Nanobody variants against a bacterial tail assembly chaperone

Target, the tail assembly chaperone: MDLNELVVTDAELNVVDSGAWVAPDNAGDLELFVCGMGSKEVRKAAQAKQAAMRAKNRGKELTDEQNHKNGEELLYEVVLKDWRGLKQDGKDVPYSKEKAKELITSRNFKRFSELVFECASKIDGDAKAFVEAATKN

Starting nanobody: DVQLVESGGGLVQAGGSLRLSCAASGFTFSDYYMYWGRQAPGKGREWVSGIRYWDGSTYYADSVKGRFTISRDNAKNTLYLQMNNLKPEDTALYYCARRSMEYGFRVYWGQGTQVTVSS

This is the structural model for those sequences.
């Protein structure tokens, strides 16, 4: 057996943290540049947002709406870093943080945030970096 | 109260087939992206497959592509995983999952159903 067949490469490990271009299925030419949900940057930002909101709530658990807002912010601030091949009415929509915030927080484009999650999940799944909380089942 | 209950696991010889089911309750099933994940003994959890709620598009990990088929029945609030041409490497506890935007993108997992593939 060649030991190289057992190695998770430095490049594979770095993809979760630095990101990669990912093409969601059945989405035409769209590609998203995303880091993984298990990345150091996402975990640090998530912990900071959780701590800040708990302080606001005087130590009480965050509501579902607060958690949703924190999740949207993590997506447009940290996870989603670029895109290409996004169009509206046949015209290219260039990436910006401001446009990412608009799309991810808009009810009319709620499916966009799902594609960001999907692409980030592909990175986490292959890199074994994602940490899950158990359900209450 | 989100509940996910997996079933359909068992012992099967390599090359065989199994169909897993996940009964969902406590949320509007048809509004959620649903996933299958698995955890082999002594290893971390990995994503296996996912299915979109709006257009039915599917995702598969490379290790199962062409052999596994995810599907959903919104009328029965049930997620399925058809597993064909099973290999010993597919031996794992299989979970269905629904995402939450809660802290760090938490995932609601069921208790899991064991699949054991003998050589």

All structures and binding effects described here, however plausible, were computed rather than measured.

1. The first candidate changed Tyr33 to Arg in the nanobody's CDR1, where the tyrosine lay against target Glu118 and hydrogen-bonded to it. The result was a predicted loss. No reliable pose emerged, suggesting that a complementary charge could not replace the ring and its hydroxyl.

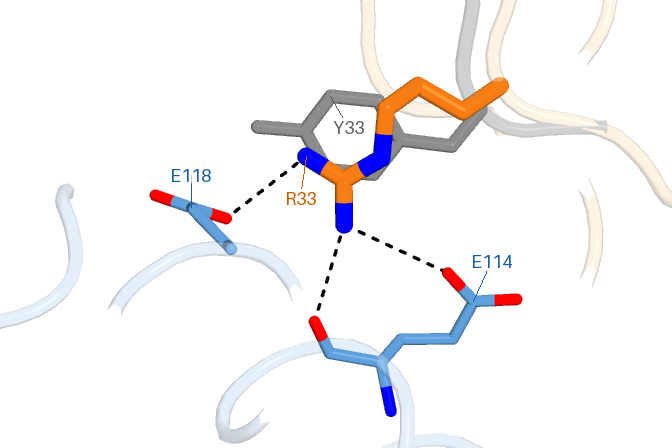
Tyr33 to Arg, with the old side chain in gray, the new one in orange and target Glu114 and Glu118 in blue. Only one of the repeated predictions is pictured each time, with dashes for its possible hydrogen bonds; a bond that most other predictions lack is treated as absent in the text.

2. Tyr33 to His was paired with Phe105 to Tyr in CDR3. Tyr33 had bonded to target Glu118, while Phe105 sat among target Met37, Gly71, Leu74, Leu75 and Phe117. A predicted loss followed, and the binder's placement became uncertain. Either a shorter reach toward Glu118 or a hydroxyl in a nonpolar pocket could have been responsible.

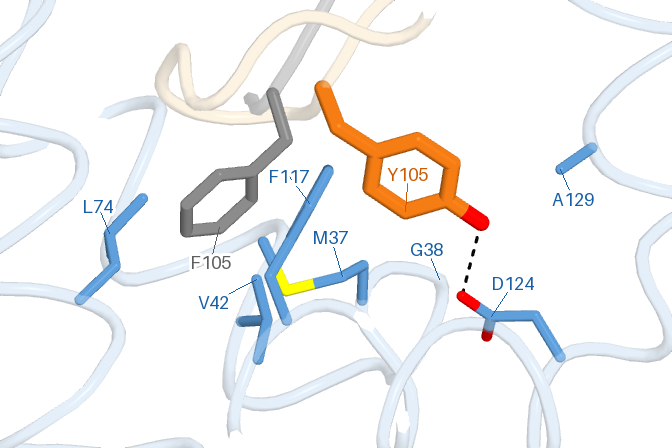
Phe105 to Tyr among target Met37, Val42, Leu74 and Phe117.

3. In CDR2, Tyr59 to Phe removed the hydroxyl from a ring resting on target Lys122. This gave a predicted loss, with no dependable model of the complex. The hydroxyl apparently mattered, though the original contact did not explain why.

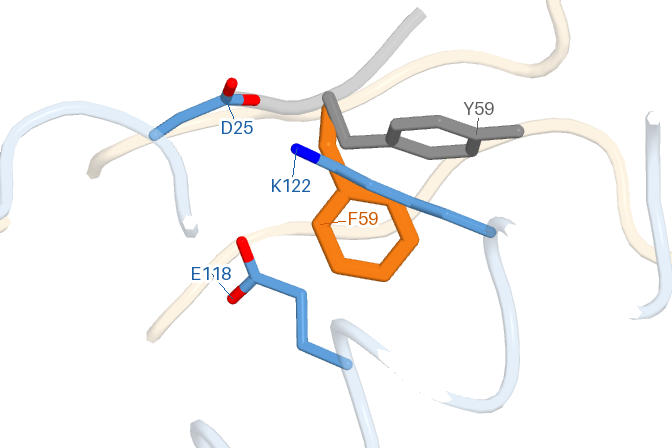
Tyr59 to Phe beside target Asp25, Glu118 and Lys122.

4. Val107 to Phe enlarged a CDR3 side chain that touched target Phe130. It brought a predicted gain and became the best design so far. The pose shifted, and the new ring met target Phe117. Framework Lys43 and Glu46 reached target Phe130 and Lys128, respectively, and Arg45 formed a backbone hydrogen bond with target Val131. Aromatic packing and the added framework contacts probably both helped.

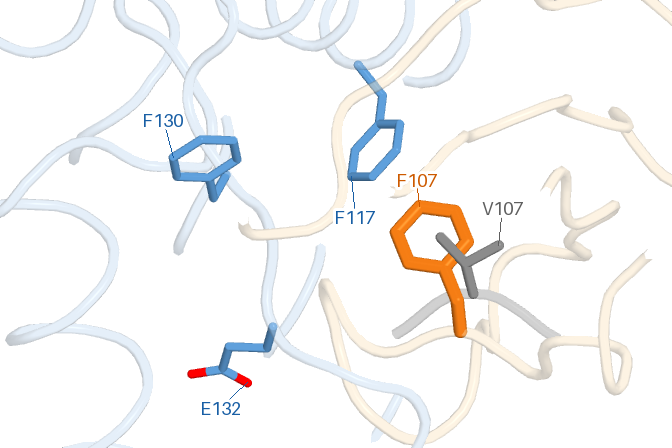
Val107 to Phe with target Phe117, Phe130 and Glu132.

5. On that background, Tyr33 to Pro and Phe105 to Asn replaced the partner of target Glu118 and the ring now enclosed by target Met37, Val42, Leu74, Leu75 and Phe117. The pair produced a predicted loss and could not be placed reliably. Proline may have distorted CDR1, or the small, polar asparagine may have suited the pocket poorly.

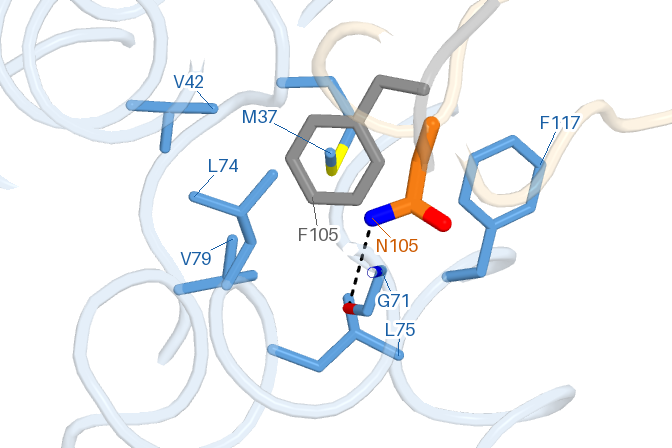
Phe105 to Asn among target Met37, Val42, Leu74, Leu75 and Phe117.

6. Tyr33 to Lys came with Trp54 to Val in CDR2. The tyrosine had engaged target Glu118, and the tryptophan had covered target Arg111, Glu114 and Leu115. The predicted loss was large, and the pose was unresolved. Removing both rings likely stripped away packing surface, though their shares could not be separated.

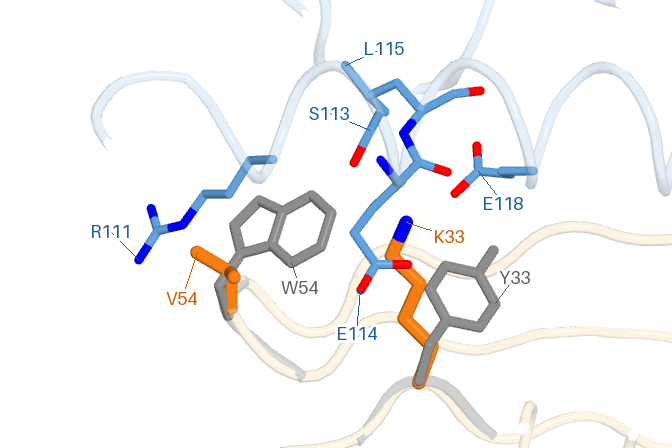
Tyr33 to Lys and Trp54 to Val, laid onto the earlier pose near target Arg111, Glu114, Leu115 and Glu118.

7. Tyr103 to Gly removed a CDR3 side chain that only grazed target Asn67. A large predicted gain made this the best design so far. The glycine merely brushed target Asp64, Asn67 and His68, and binder Tyr35 lost contact with target Phe117, so contacts did not explain the gain. Glycine may have let the loop adopt a more favorable shape.

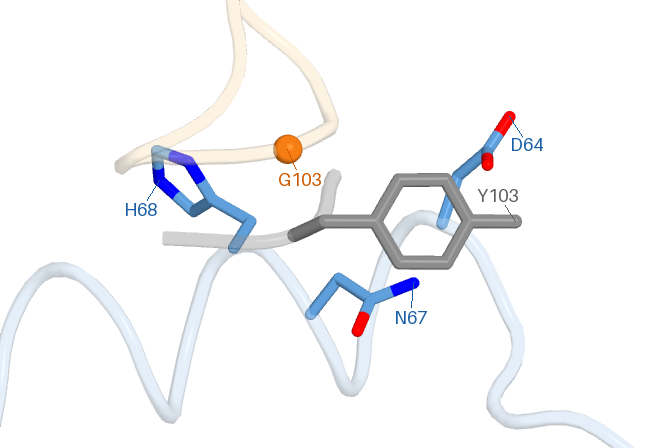
Tyr103 to Gly near target Asp64, Asn67 and His68.

8. Arg106 to Glu reversed the charge of a CDR3 residue that touched and hydrogen-bonded to target Thr135. The outcome was a predicted loss. The glutamate lay against target Asn67, and binder Glu102 took over from Met101 in bonding to target His68. Binder Tyr35 regained target Phe117, but Glu102 left target Asp64 and Trp109 left target Ala134. A looser hold on the target's C-terminal tail may have been the cost.

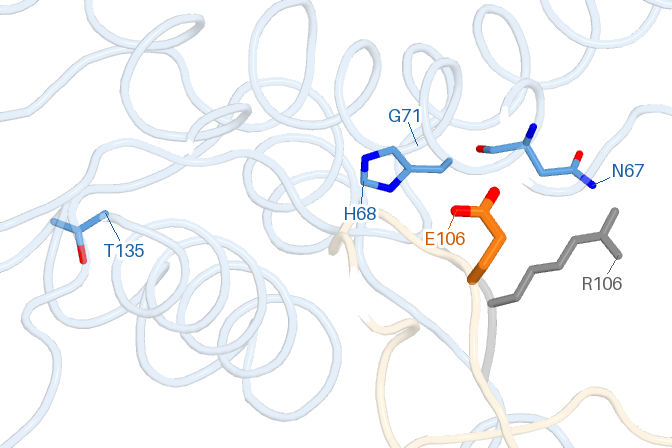
Arg106 to Glu with target Asn67, His68, Gly71 and Thr135.

9. Trp54 to Gln put a polar amide where the indole had spanned target Arg111, Glu114 and Leu115. This alone caused a large predicted loss and left no trustworthy pose. The patch probably needed a broad ring over the leucine and the aliphatic parts of its charged neighbors.

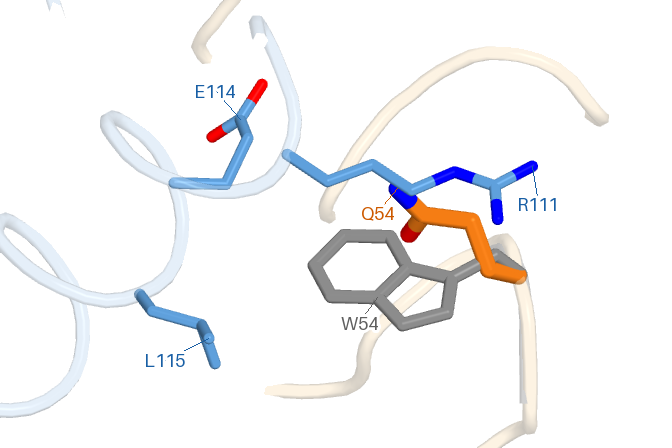
Trp54 to Gln, laid onto the earlier pose beside target Arg111, Glu114 and Leu115.

10. Arg52 to Asn in CDR2 was combined with Tyr108 to Thr in CDR3. The arginine had formed a salt bridge with target Glu118 and a hydrogen bond to the backbone of target Asp25, while the tyrosine lay along target Lys136 and Asn137. A large predicted loss resulted, without a settled pose. Asparagine lacked the charge and reach of arginine, but losing the ring could also have contributed.

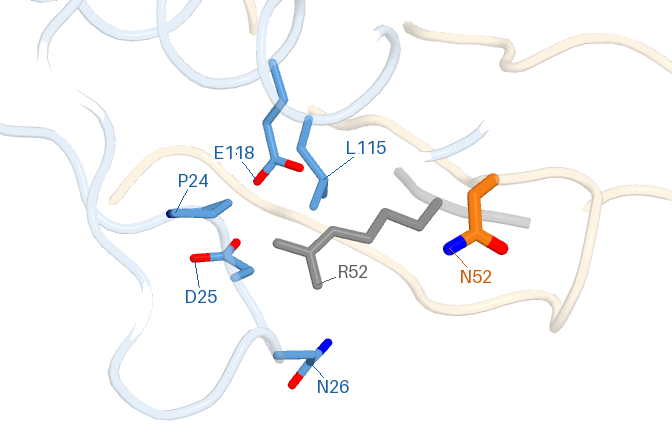
Arg52 to Asn near target Asp25, Asn26 and Glu118.

11. This candidate joined Trp54 to Gln with Ser57 to Leu, altering the CDR2 ring over target Arg111, Glu114 and Leu115 and a hydroxyl bonded to target Asn26. It showed a large predicted loss, and its placement was uncertain. Leucine could not keep the serine's side-chain bond, but the tryptophan mutation had already been enough for such a loss in candidate 9.

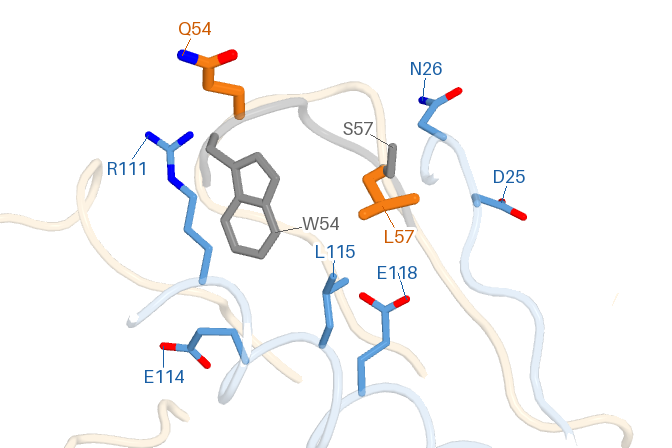
Trp54 to Gln and Ser57 to Leu, laid onto the earlier pose near target Asn26, Arg111, Glu114 and Leu115.

12. Arg106 to His shortened the side chain that bonded to target Thr135. The predicted loss was large. Histidine rested on target Ala134 and binder Tyr35 regained target Phe117, but framework Arg45 and Tyr60 lost their hydrogen bonds to target Val131 and Lys122, and Trp109 left target Ala134. The damage thus seemed to spread well beyond the mutated site.

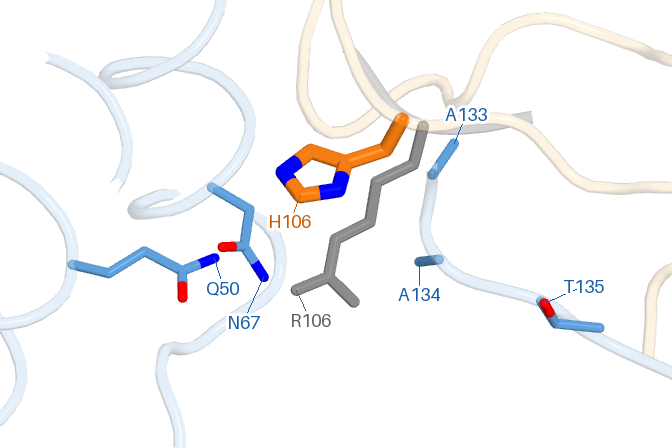
Arg106 to His with target Asn67, Ala133, Ala134 and Thr135.

13. Thr58 to Ala, at a CDR2 position that scarcely reached target Asp25, accompanied Arg106 to Glu, which replaced the partner of target Thr135. Together they gave a predicted gain and became the best design so far. Ala58 remained peripheral, while Glu106 lay against target Ala134 and Lys136. Binder Ser100 met target Lys136, Phe107 met target Ala133, and Phe105 formed a backbone hydrogen bond with target Ala134, which Trp109 no longer touched. Closer pairing with the tail probably helped. Since Glu106 alone had been a predicted loss, Ala58 appeared to make the difference, though its own contact did not show how.

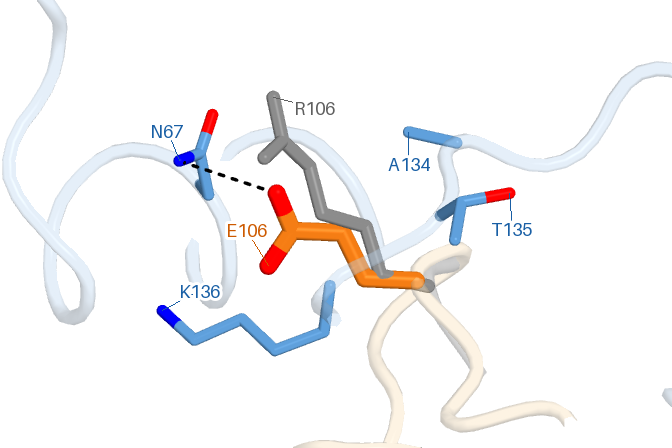
Arg106 to Glu beside target Asn67, Ala134, Thr135 and Lys136.

14. Within CDR3, Met101 to Arg replaced a contact with target Asp64 and His68, and Tyr108 to Gln replaced one with target Lys136 and Asn137. The candidate suffered a large predicted loss. Arginine kept His68, bonded to the Asp64 backbone and formed a salt bridge with target Glu65, but glutamine found no lasting partner. Framework contacts with target Phe130 and Val131 disappeared, and binder Glu102 approached the like-charged target Glu114. These costs likely outweighed the new bonds.

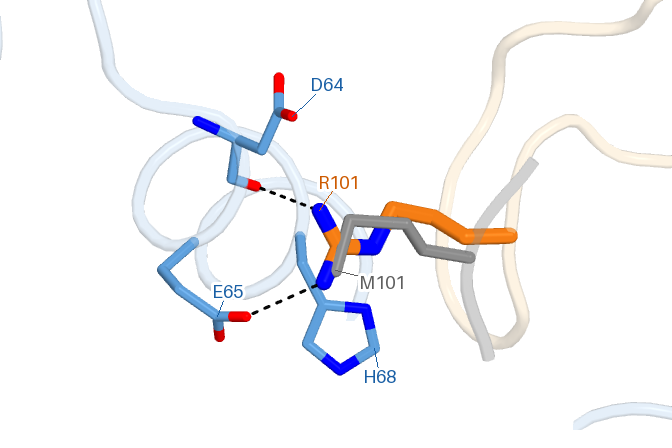
Met101 to Arg with target Asp64, Glu65 and His68.

15. Met101 to Leu was tried with Phe107 to Gln. The methionine had touched target Asp64 and His68, while the phenylalanine pressed against target Phe117 and Ala133 and paired its backbone with target Ala134 and Lys136. There was a large predicted loss and no convincing pose. Losing the ring was a plausible cause, though neither mutation was tested alone.

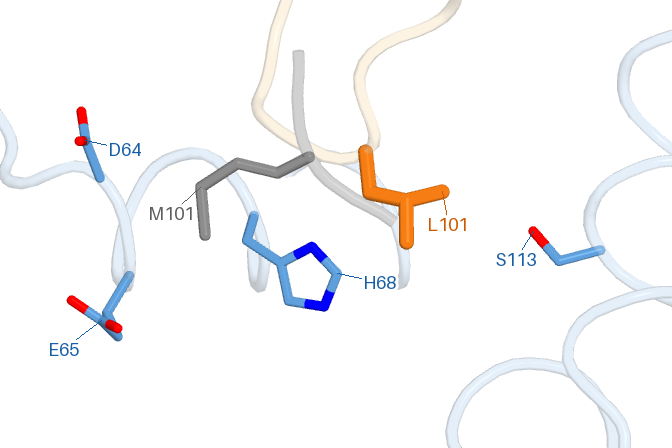
Met101 to Leu, laid onto the earlier pose near target Asp64, Glu65 and His68.

16. Phe107 to Glu placed a charge where the ring had met target Phe117 and Ala133. It led to a large predicted loss, and the complex could not be modelled with confidence. A carboxylate would be costly to bury there, and it may also have unsettled the backbone pairing with the tail.

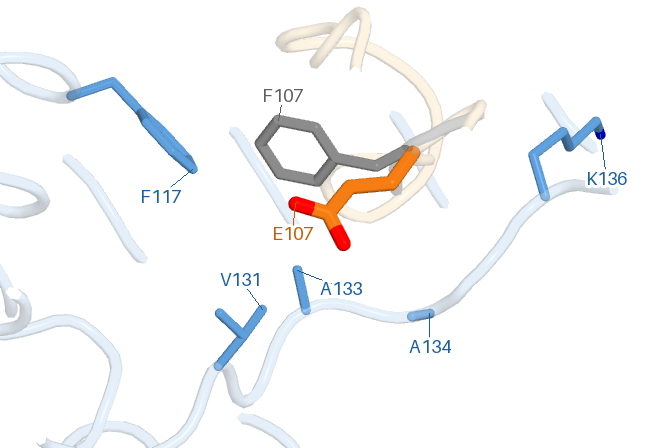
Phe107 to Glu, laid onto the earlier pose among target Phe117, Ala133, Ala134 and Lys136.

17. Tyr33 to Ser and Glu106 to Ser shortened side chains that had contacted target Glu114 and Glu118, and target Ala134 and Lys136, respectively. A large predicted loss followed. Ser33 only skimmed Glu114 and made no bond to Glu118, while Ser106 hardly reached target Ala133. Binder Trp47 and Tyr53 also lost target Val131 and Glu114. Either serine may have been too small to maintain the fit.

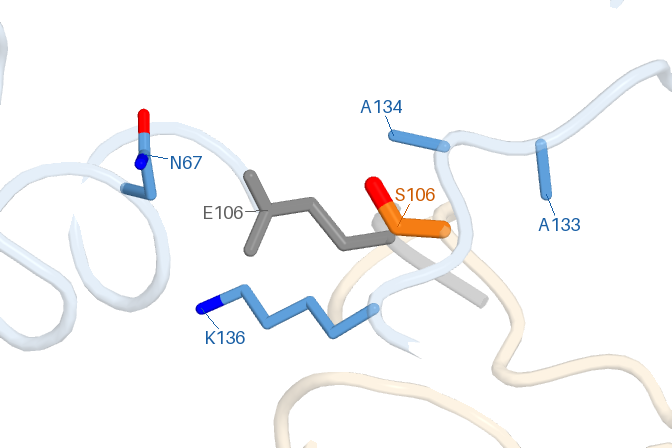
Glu106 to Ser near target Asn67, Ala133, Ala134 and Lys136.

The best design overall was candidate 13, which carried Thr58 to Ala, Tyr103 to Gly, Arg106 to Glu and Val107 to Phe. It showed a large predicted gain over the start, with a confidently modelled interface.

Final sequence: DVQLVESGGGLVQAGGSLRLSCAASGFTFSDYYMYWGRQAPGKGREWVSGIRYWDGSAYYADSVKGRFTISRDNAKNTLYLQMNNLKPEDTALYYCARRSMEGGFEFYWGQGTQVTVSS

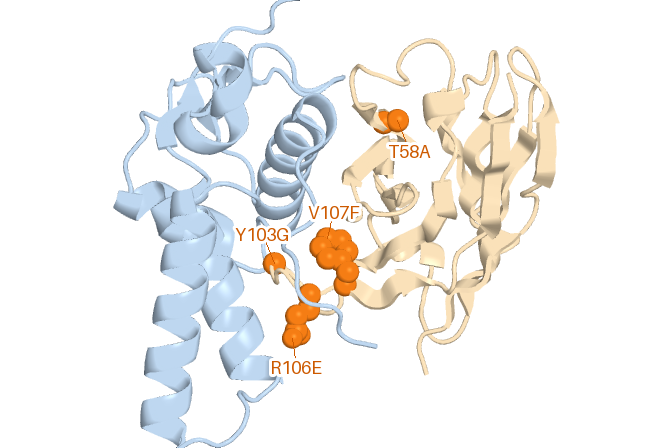
The whole final complex, with the target in pale blue, the binder in pale orange and side chains differing from the start as orange spheres.

The predictions favored aromatic side chains against the target's helices: binder Phe107 on target Phe117, Trp54 across target Arg111, Glu114 and Leu115, Tyr33 bonded to target Glu118, and Tyr59, with its hydroxyl intact, beside target Lys122. They also favored keeping Phe105 in the nonpolar pocket, Arg52 bridging to target Glu118, Met101 against target His68 and Tyr108 on the tail, although these positions were changed only in pairs.

In CDR3, the predictions favored glycine at 103 and a backbone able to pair with target Ala134 and Lys136, supported by framework contacts with target Phe130 and Val131. Glu106 was favored only alongside Ala58. They argued against histidine at 106, against replacing the well-packed rings with small, polar or charged side chains, and against adding a salt bridge while giving up contact with the tail.